Side-chain replacements in a nanobody designed against a DUF465 domain-containing protein

The target is a DUF465 domain-containing protein from a Nitrospirota bacterium, with the sequence: MREQEIMDVLRAENEEFRKLEQEHRALDMKLQQYEGKPYLTAEDEIQIKSIKKQKLARKDRMAELIRQYKRMALANN

The starting binder, a nanobody numbered sequentially along its chain, is: EVQLVESGGGLVQAGGSLRLSCAASGFTVSTNSMGWYRQAPGKQRVVVASIFRSGIISYPDSVKGRFTISRDNAKNTVYLQMNSLKPEDTAVYYCAKIEWSGGEYTFHWGQGTQVTVSS

Co-folded model of the target and the binder:
Amino acid sequence: MREQEIMDVLRAENEEFRKLEQEHRALDMKLQQYEGKPYLTAEDEIQIKSIKKQKLARKDRMAELIRQYKRMALANN
Amino acid sequence: EVQLVESGGGLVQAGGSLRLSCAASGFTVSTNSMGWYRQAPGKQRVVVASIFRSGIISYPDSVKGRFTISRDNAKNTVYLQMNSLKPEDTAVYYCAKIEWSGGEYTFHWGQGTQVTVSS
Repeated sequence: MREQEIMDVLRAENEEFRKLEQEHRALDMKLQQYEGKPYLTAEDEIQIKSIKKQKLARKDRMAELIRQYKRMALANN
Repeated sequence: EVQLVESGGGLVQAGGSLRLSCAASGFTVSTNSMGWYRQAPGKQRVVVASIFRSGIISYPDSVKGRFTISRDNAKNTVYLQMNSLKPEDTAVYYCAKIEWSGGEYTFHWGQGTQVTVSS
């Protein structure tokens, strides 16, 4: 089963996956607010780093959900 | 209490057909994700058909086009129609209720029904 097919099932069936995808998109939008700035303050750099870390955490958890779905197909308890 | 009772297994010649039934109690099949799994001796239990709460149906390539999962909501029953059976389809077939709980998938299993395909 292709990963995109798994993601489509998770979007339909898994509340946690939907929440993670929504949060990841929202964090992307926050990062876009910094792209147009002529220069970044030290505070901006801290905020950008924090947002990137939060994005990565959501992406990592979504990857784990995909892996759990694959294991469900093999009924590994 | 969740209970799943499979029936319809038996001995069939290669190329033949069988229909398995899974009678469910303690929950409603139409609002839950359900699957058929099989386990051959010495092998892992693996999925051969899934029907999710949304109505999405999934099959592995090994059975796609030969097996069909369905449900009858009035009877609270899930079916597996197996056509063009092959000796490698020989296994114990299990009905499963598939749950997402506590951050992981968990299962309620029936006791299984034996399917034997002779050449």

All structures and binding outcomes described here are computed predictions, not measurements.

Trial 1 makes three replacements in the starting binder: Arg53 to Tyr in CDR2, and Ile98 to Tyr and Trp100 to Asn in CDR3. The predicted interface is likely worse than that of the starting design, which is retained. Originally, the backbone of Arg53 hydrogen-bonds to target Glu13, Ile98 rests against target Met72, and Trp100 lies across target Asn14, Leu65 and Gln68. The variant cannot be placed reliably on the target. Losing the broad tryptophan ring or crowding target Met72 could be responsible, but the three effects cannot be separated.

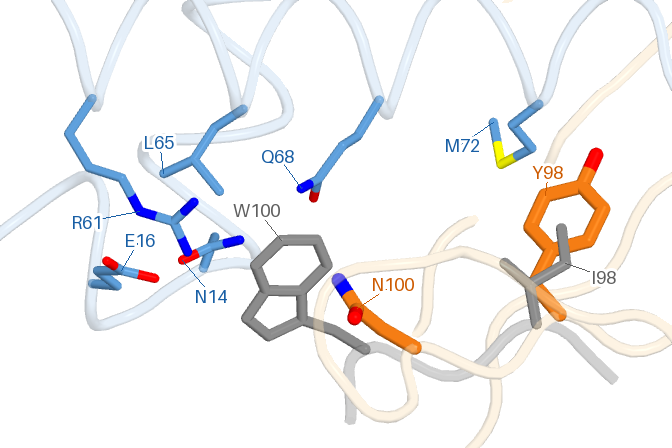
Binder Trp100 to Asn and Ile98 to Tyr are shown with target Asn14, Leu65, Gln68 and Met72, with old side chains in gray, new ones in orange and target residues in blue. Each close-up shows one of several predicted models, with close polar atoms joined by dashes; a bond that most other predictions lack is treated as absent in the text.

Trial 2 changes binder Ile56 to Lys in CDR2. This variant is expected to bind on par with the best design so far and is not carried forward. Isoleucine contacts Val9 and Ala12 on a target helix, whereas lysine contacts target Asp8 and Val9, so its hydrocarbon stem may stand in for the lost nonpolar surface. In the binder framework, Arg45 gains a backbone-to-backbone hydrogen bond with target Ala75 and Val46 meets target Leu74, without evident net benefit.

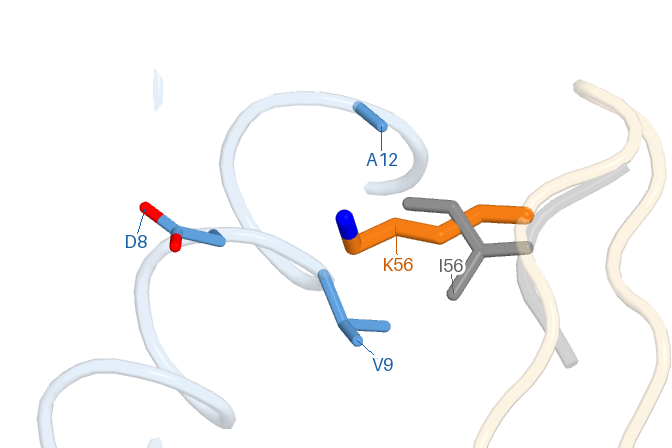
Binder Ile56 to Lys is shown with target Asp8, Val9 and Ala12.

Trial 3 combines Phe52 to Leu in CDR2 with Glu104 to Ser and Phe107 to His in CDR3. In terms of predicted binding, these replacements make the binder inferior to the best design so far. Phe52 normally touches target Val9, Glu13, Tyr69 and Met72, linking two helical stretches far apart in sequence. Phe107 covers target Met72 and Ala75, while Glu104 only grazes target Gln68. No dependable complex emerges for the variant. The loss of two nonpolar rings is a plausible cause, although no single replacement can be blamed.

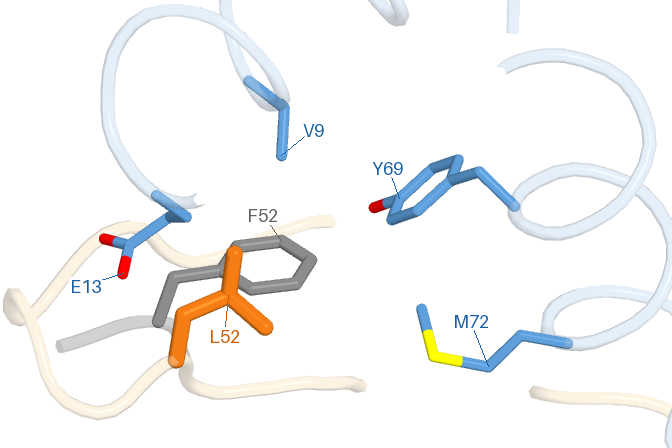
Binder Phe52 to Leu is shown with target Val9, Glu13, Tyr69 and Met72.

Trial 4 changes binder Ile56 to Leu. With leucine installed, the nanobody is predicted to be a poorer binder than the best design so far. Its position on the target becomes uncertain, so it is unclear what replaces the isoleucine contacts with target Val9 and Ala12. The two side chains have the same size and differ in where they branch, which suggests that shape matters here.

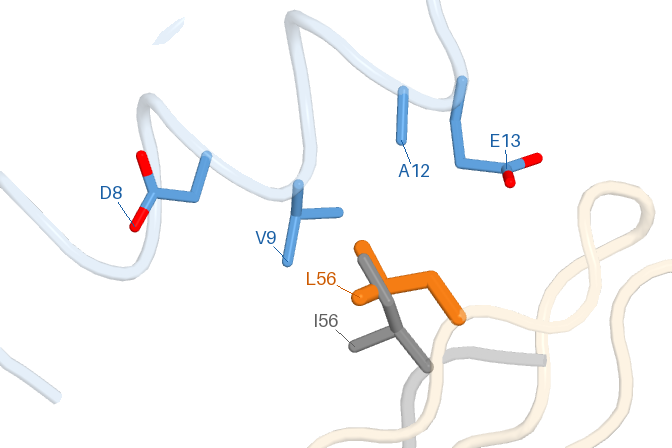
Binder Ile56 to Leu is shown with target Asp8, Val9, Ala12 and Glu13.

Trial 5 changes binder Ile56 to Trp. According to the model, this replacement likely diminishes binding relative to the best design so far. Again there is no trustworthy bound arrangement to inspect. A large, rigid indole may fit poorly where isoleucine meets target Val9 and Ala12, and together with the leucine result this implies that hydrophobicity alone is insufficient.

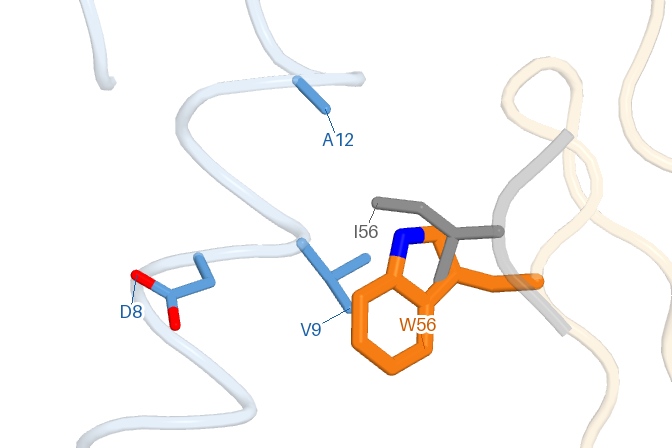
Binder Ile56 to Trp is shown with target Asp8, Val9 and Ala12.

Trial 6 changes binder Phe107 to Thr. In a word, the prediction against the best design so far is worse. Phenylalanine spans target Met72 and Ala75, where a helix gives way to the terminal loop, and the threonine variant has no well-defined placement. A short, partly polar side chain probably cannot cover these two nonpolar residues as the ring does.

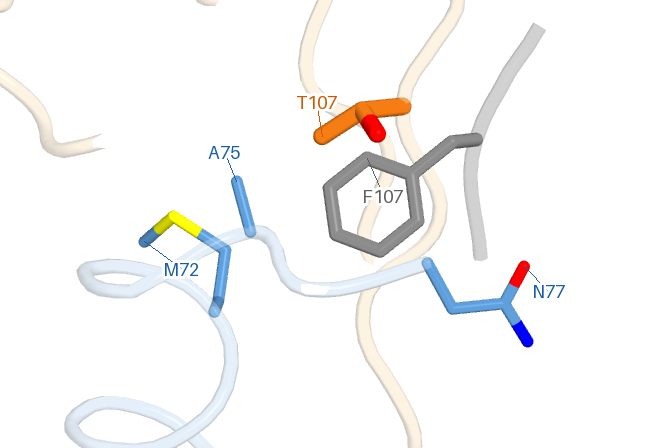
Binder Phe107 to Thr is shown with target Met72, Ala75 and Asn77.

Trial 7 changes binder Tyr105 to Phe in CDR3. The modelled interface is likely about as good as that of the best design so far, and tyrosine is kept. Both rings lie against target Gln68, Tyr69 and Met72, suggesting that the ring does the work and the hydroxyl adds little. Nearby, binder Trp100 trades its contacts with target Leu65 and Gln68 for target Leu10 and Tyr69.

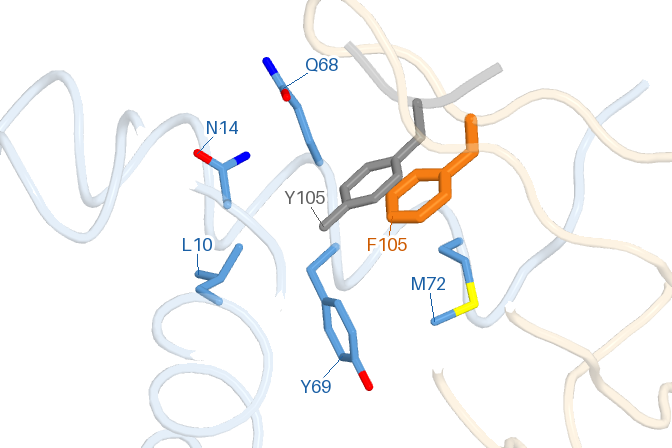
Binder Tyr105 to Phe is shown with target Leu10, Gln68, Tyr69 and Met72.

Trial 8 changes binder Phe52 to Asp. The variant is expected to show weaker binding than the best design so far. It yields no reliable complex, so any explanation rests on the original contacts. Aspartate would put a negative charge beside target Glu13 and withdraw nonpolar surface from target Val9, Tyr69 and Met72, and both effects are plausibly costly.

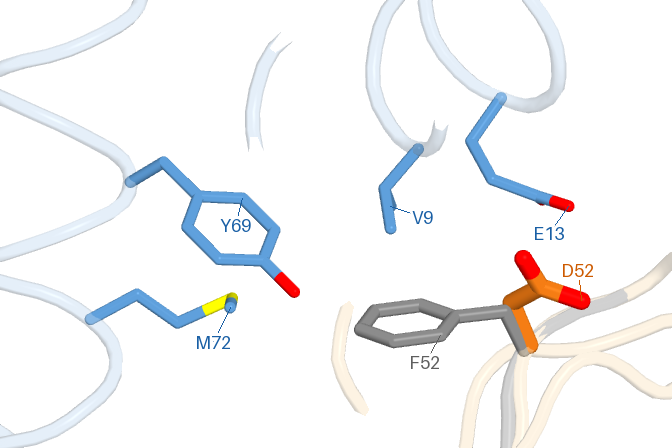
Binder Phe52 to Asp, laid onto the earlier design's pose, is shown with target Val9, Glu13, Tyr69 and Met72.

Trial 9 changes binder Phe52 to Asn. For binding the target, this replacement is predicted to leave the nanobody behind the best design so far. Asparagine resembles aspartate in size but is neutral, and the binding geometry is still unresolved. Charge repulsion is therefore unlikely to be the whole problem, and the missing ring is the simpler explanation for both results.

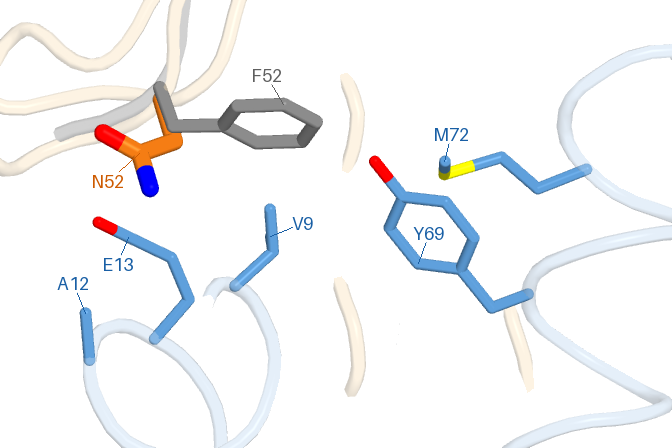
Binder Phe52 to Asn, laid onto the earlier design's pose, is shown with target Val9, Ala12, Glu13, Tyr69 and Met72.

Trial 10 changes binder Phe52 to His. With histidine in place, the binder is expected to be inferior to the best design so far, which is still the starting sequence. The model does not settle on a bound orientation. Histidine keeps a flat aromatic ring, but a smaller and more polar one, which may be a poor partner for target Val9, Tyr69 and Met72.

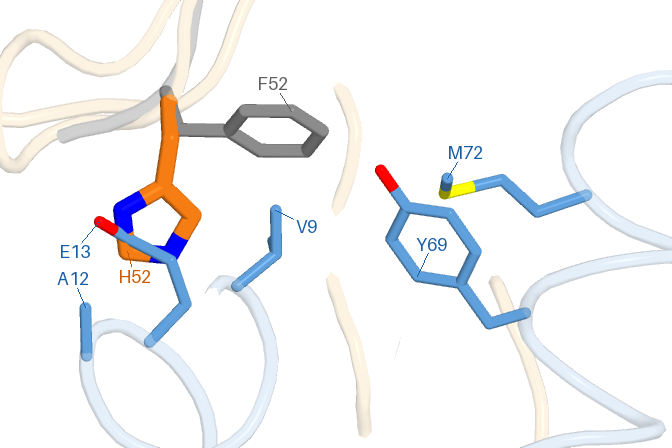
Binder Phe52 to His, laid onto the earlier design's pose, is shown with target Val9, Ala12, Glu13, Tyr69 and Met72.

Trial 11 makes three replacements in CDR2: Arg53 to Lys, Ile56 to Lys and Ser58 to Asp. The model indicates that together they likely enhance binding by a large margin, and the variant becomes the best design so far. Lys53 preserves the backbone hydrogen bond to target Glu13. Lys56 lies against target Asp8 and Val9, and the framework contacts with target Leu74 and Ala75 seen in trial 2 return. Whereas Ser58 only brushes target Met1, Asp58 forms a salt bridge with target Arg2, hydrogen-bonds to target Tyr69 and touches target Val9, although it also approaches the like charge of target Glu5. Since Lys56 alone makes little difference, Asp58 is a plausible contributor, but the gain can be assigned only to the three together.

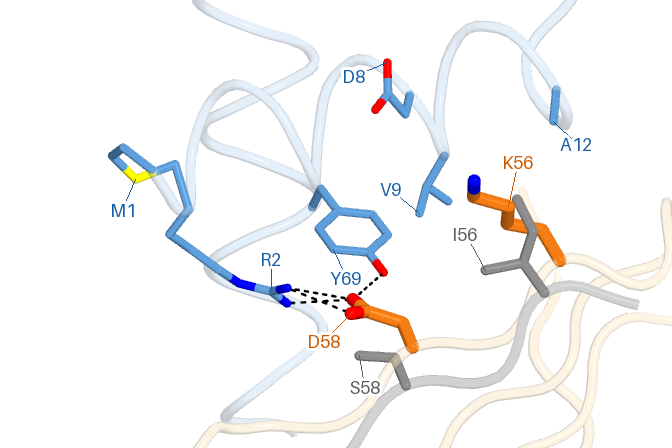
Binder Ile56 to Lys and Ser58 to Asp are shown with target Met1, Arg2, Asp8, Val9, Ala12 and Tyr69.

Trial 12 changes binder Asp58 to Phe. The computed interface is likely far worse than that of the best design so far, and aspartate stays. The variant lacks a credible docked position. Phenylalanine can supply neither the salt bridge to target Arg2 nor the hydrogen bond to target Tyr69. The result supports a role for these polar contacts, though the added bulk may also be harmful.

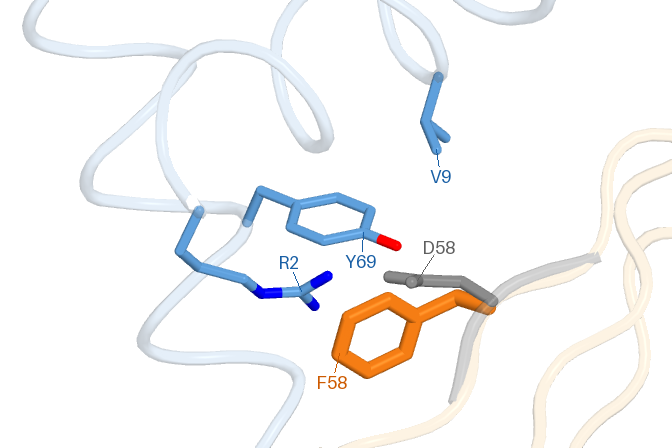
Binder Asp58 to Phe, laid onto the earlier design's pose, is shown with target Arg2, Val9 and Tyr69.

Trial 13 changes binder Ser54 to Arg in CDR2. This variant is expected to bind more strongly than the best design so far and is carried forward. Serine hydrogen-bonds to target Glu13 through both its backbone and its side chain. Arginine keeps the backbone bond and lies along the glutamate, despite coming near the positive charge of target Arg18. The backbones of binder Gly55 and Lys56 now also hydrogen-bond to target Glu13, and Lys56 rests against it. No salt bridge appears, so the benefit may come from the loop cradling the carboxylate more fully with its backbone.

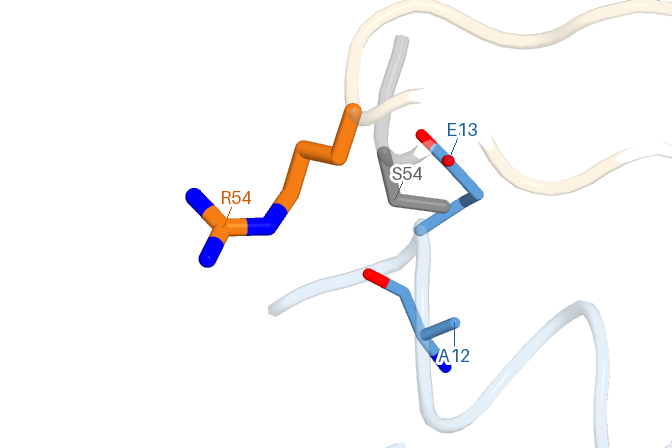
Binder Ser54 to Arg is shown with target Ala12 and Glu13.

Trial 14 changes binder Phe52 to Ile. In terms of modelled binding, the replacement makes the nanobody far inferior to the best design so far. Even with the revised CDR2 around it, the variant cannot be positioned with any certainty. Isoleucine is nonpolar, but its short, branched shape probably cannot span target Val9, Glu13, Tyr69 and Met72 as a flat ring can.

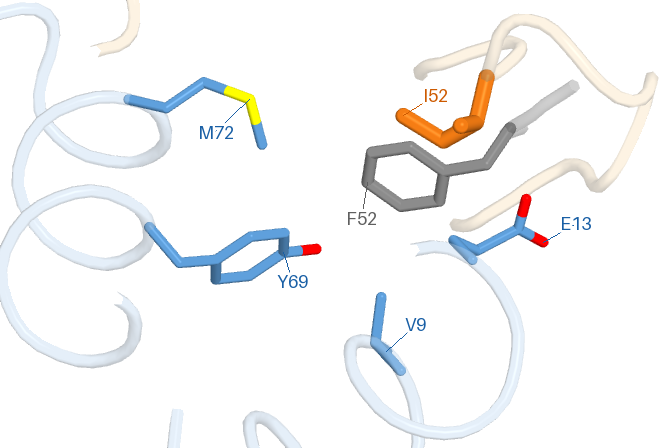
Binder Phe52 to Ile is shown with target Val9, Glu13, Tyr69 and Met72.

Trial 15 changes binder Phe52 to Leu, this time on its own. With leucine at this position, the design is predicted to be a weaker binder than the best design so far. Of the four target residues that phenylalanine reaches, leucine retains only Glu13. The loss of target Val9, Tyr69 and Met72 supports the idea that the ring is valuable because it joins nonpolar surfaces on both helical stretches.

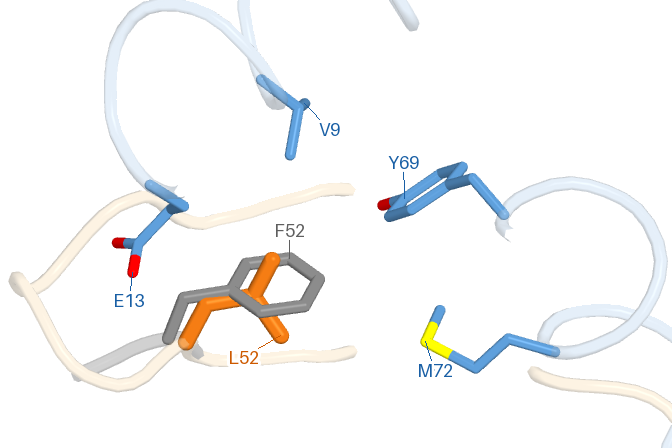
Binder Phe52 to Leu is shown with target Val9, Glu13, Tyr69 and Met72.

Trial 16 changes binder Gly103 to Gln in CDR3. By the model's account, this likely enhances binding, and the variant becomes the best design so far. Glycine makes a backbone hydrogen bond to target Gln68, whereas glutamine has only glancing contact with that residue. The contacts do not explain the improvement. Replacing glycine can stiffen a loop, but that is conjecture here.

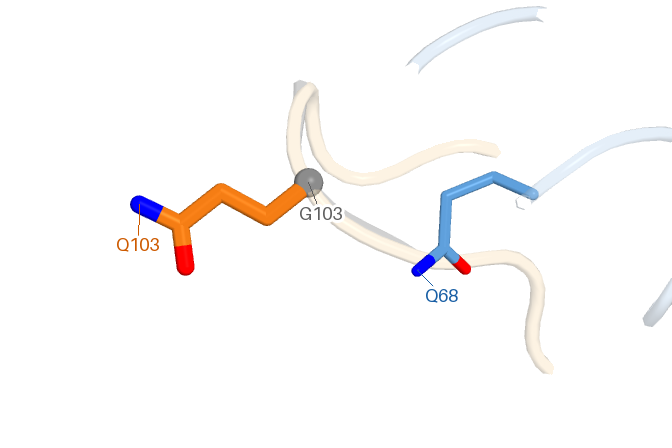
Binder Gly103 to Gln is shown with target Gln68.

Trial 17 combines binder Phe52 to Leu, Arg54 to Ser and Phe107 to Tyr. Put briefly, the predicted result is far worse than the best design so far. Leu52 touches target Glu13 and Tyr69 but misses Val9 and Met72. Ser54 regains its side-chain hydrogen bond to target Glu13, while binder Gly55 loses its backbone bond to that residue. Tyr107 scarcely reaches target Met72 and no longer covers Ala75. In the framework, Val46 parts from target Leu74, and Val47 loses its backbone hydrogen bond with target Ala73. The interface appears to loosen in several places, and the share of each replacement is unknown.

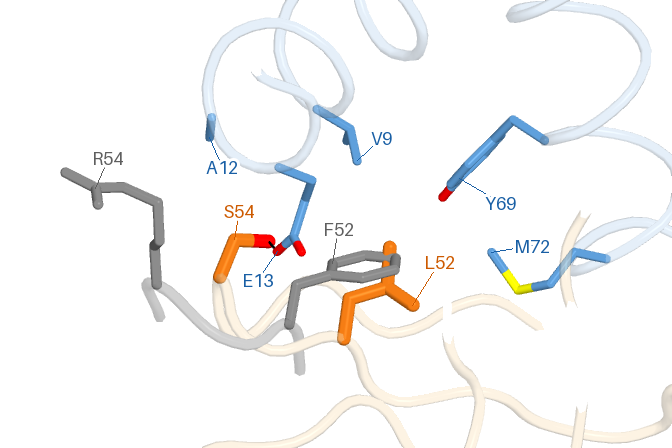
Binder Phe52 to Leu and Arg54 to Ser are shown with target Val9, Ala12, Glu13, Tyr69 and Met72.

Trial 18 changes binder Phe52 to Ile, now in the design carrying Gln103. The predicted interface is likely far worse than that of the best design so far, and phenylalanine is retained. Isoleucine contacts only target Glu13. Binder Lys53 loses its backbone hydrogen bond to that glutamate, binder Lys56 loses contact with target Ala12, and binder Asp58 touches target Met1 but gives up its salt bridge with Arg2. These changes suggest that the ring also helps hold the rest of CDR2 in position.

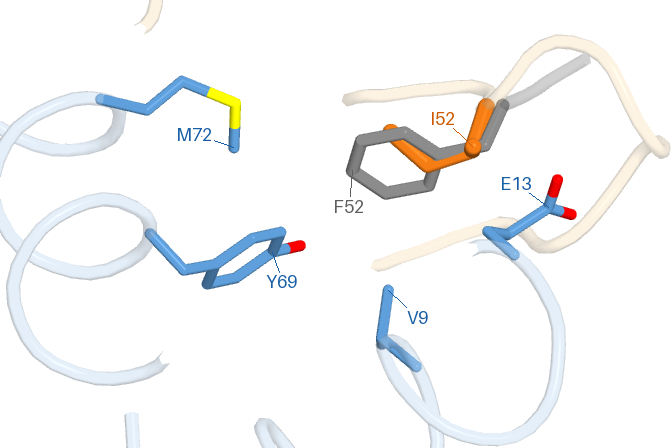
Binder Phe52 to Ile is shown with target Val9, Glu13, Tyr69 and Met72.

The best design overall comes from trial 16 and is predicted to bind far better than the starting nanobody, with a confidently modelled interface. It carries Arg53 to Lys, Ser54 to Arg, Ile56 to Lys, Ser58 to Asp and Gly103 to Gln.

Its sequence is: EVQLVESGGGLVQAGGSLRLSCAASGFTVSTNSMGWYRQAPGKQRVVVASIFKRGKIDYPDSVKGRFTISRDNAKNTVYLQMNSLKPEDTAVYYCAKIEWSGQEYTFHWGQGTQVTVSS

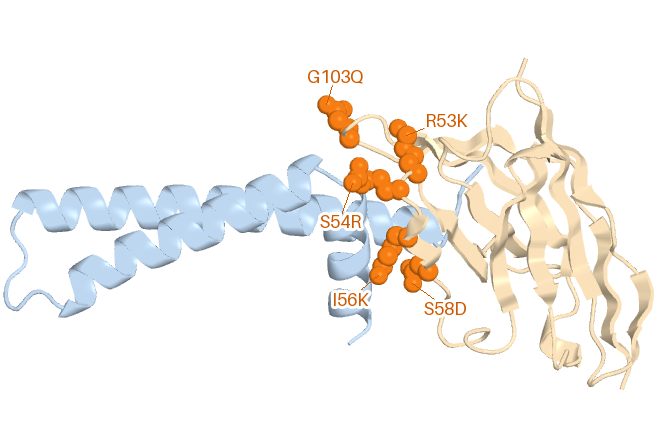
The whole final complex is shown with the target in pale blue, the binder in pale orange and the side chains that differ from the start as orange spheres.

Against this target, the predictions favor a nonpolar, largely aromatic core around target Val9, Tyr69 and Met72. Binder position 52 is best served by phenylalanine, which outperforms Asp, Asn, His, Leu and Ile. Phenylalanine is also favored at binder position 107, over target Met72 and Ala75, while position 105 accepts either tyrosine or phenylalanine. Binder Ile98 and Trp100 extend this surface, although neither is tested alone. Framework residues Tyr37, Arg45, Val46, Val47 and Trp109 hold the target from Met72 to Ala75, partly through backbone hydrogen bonds, and framework Lys64 forms a salt bridge with target Glu5, but none of these is varied.

Around that core, the predictions favor a CDR2 whose backbone, from binder position 53 to 56, hydrogen-bonds to target Glu13, with arginine preferred to serine at 54. They also favor a small acidic side chain at binder position 58, facing target Arg2 and Tyr69, and glutamine over glycine at binder position 103, for reasons that remain unclear. Binder position 56 tolerates isoleucine or lysine. The choices they disfavor in the binder are leucine or tryptophan at 56, phenylalanine at 58, threonine at 107 and, most consistently, a smaller or more polar side chain in place of Phe52.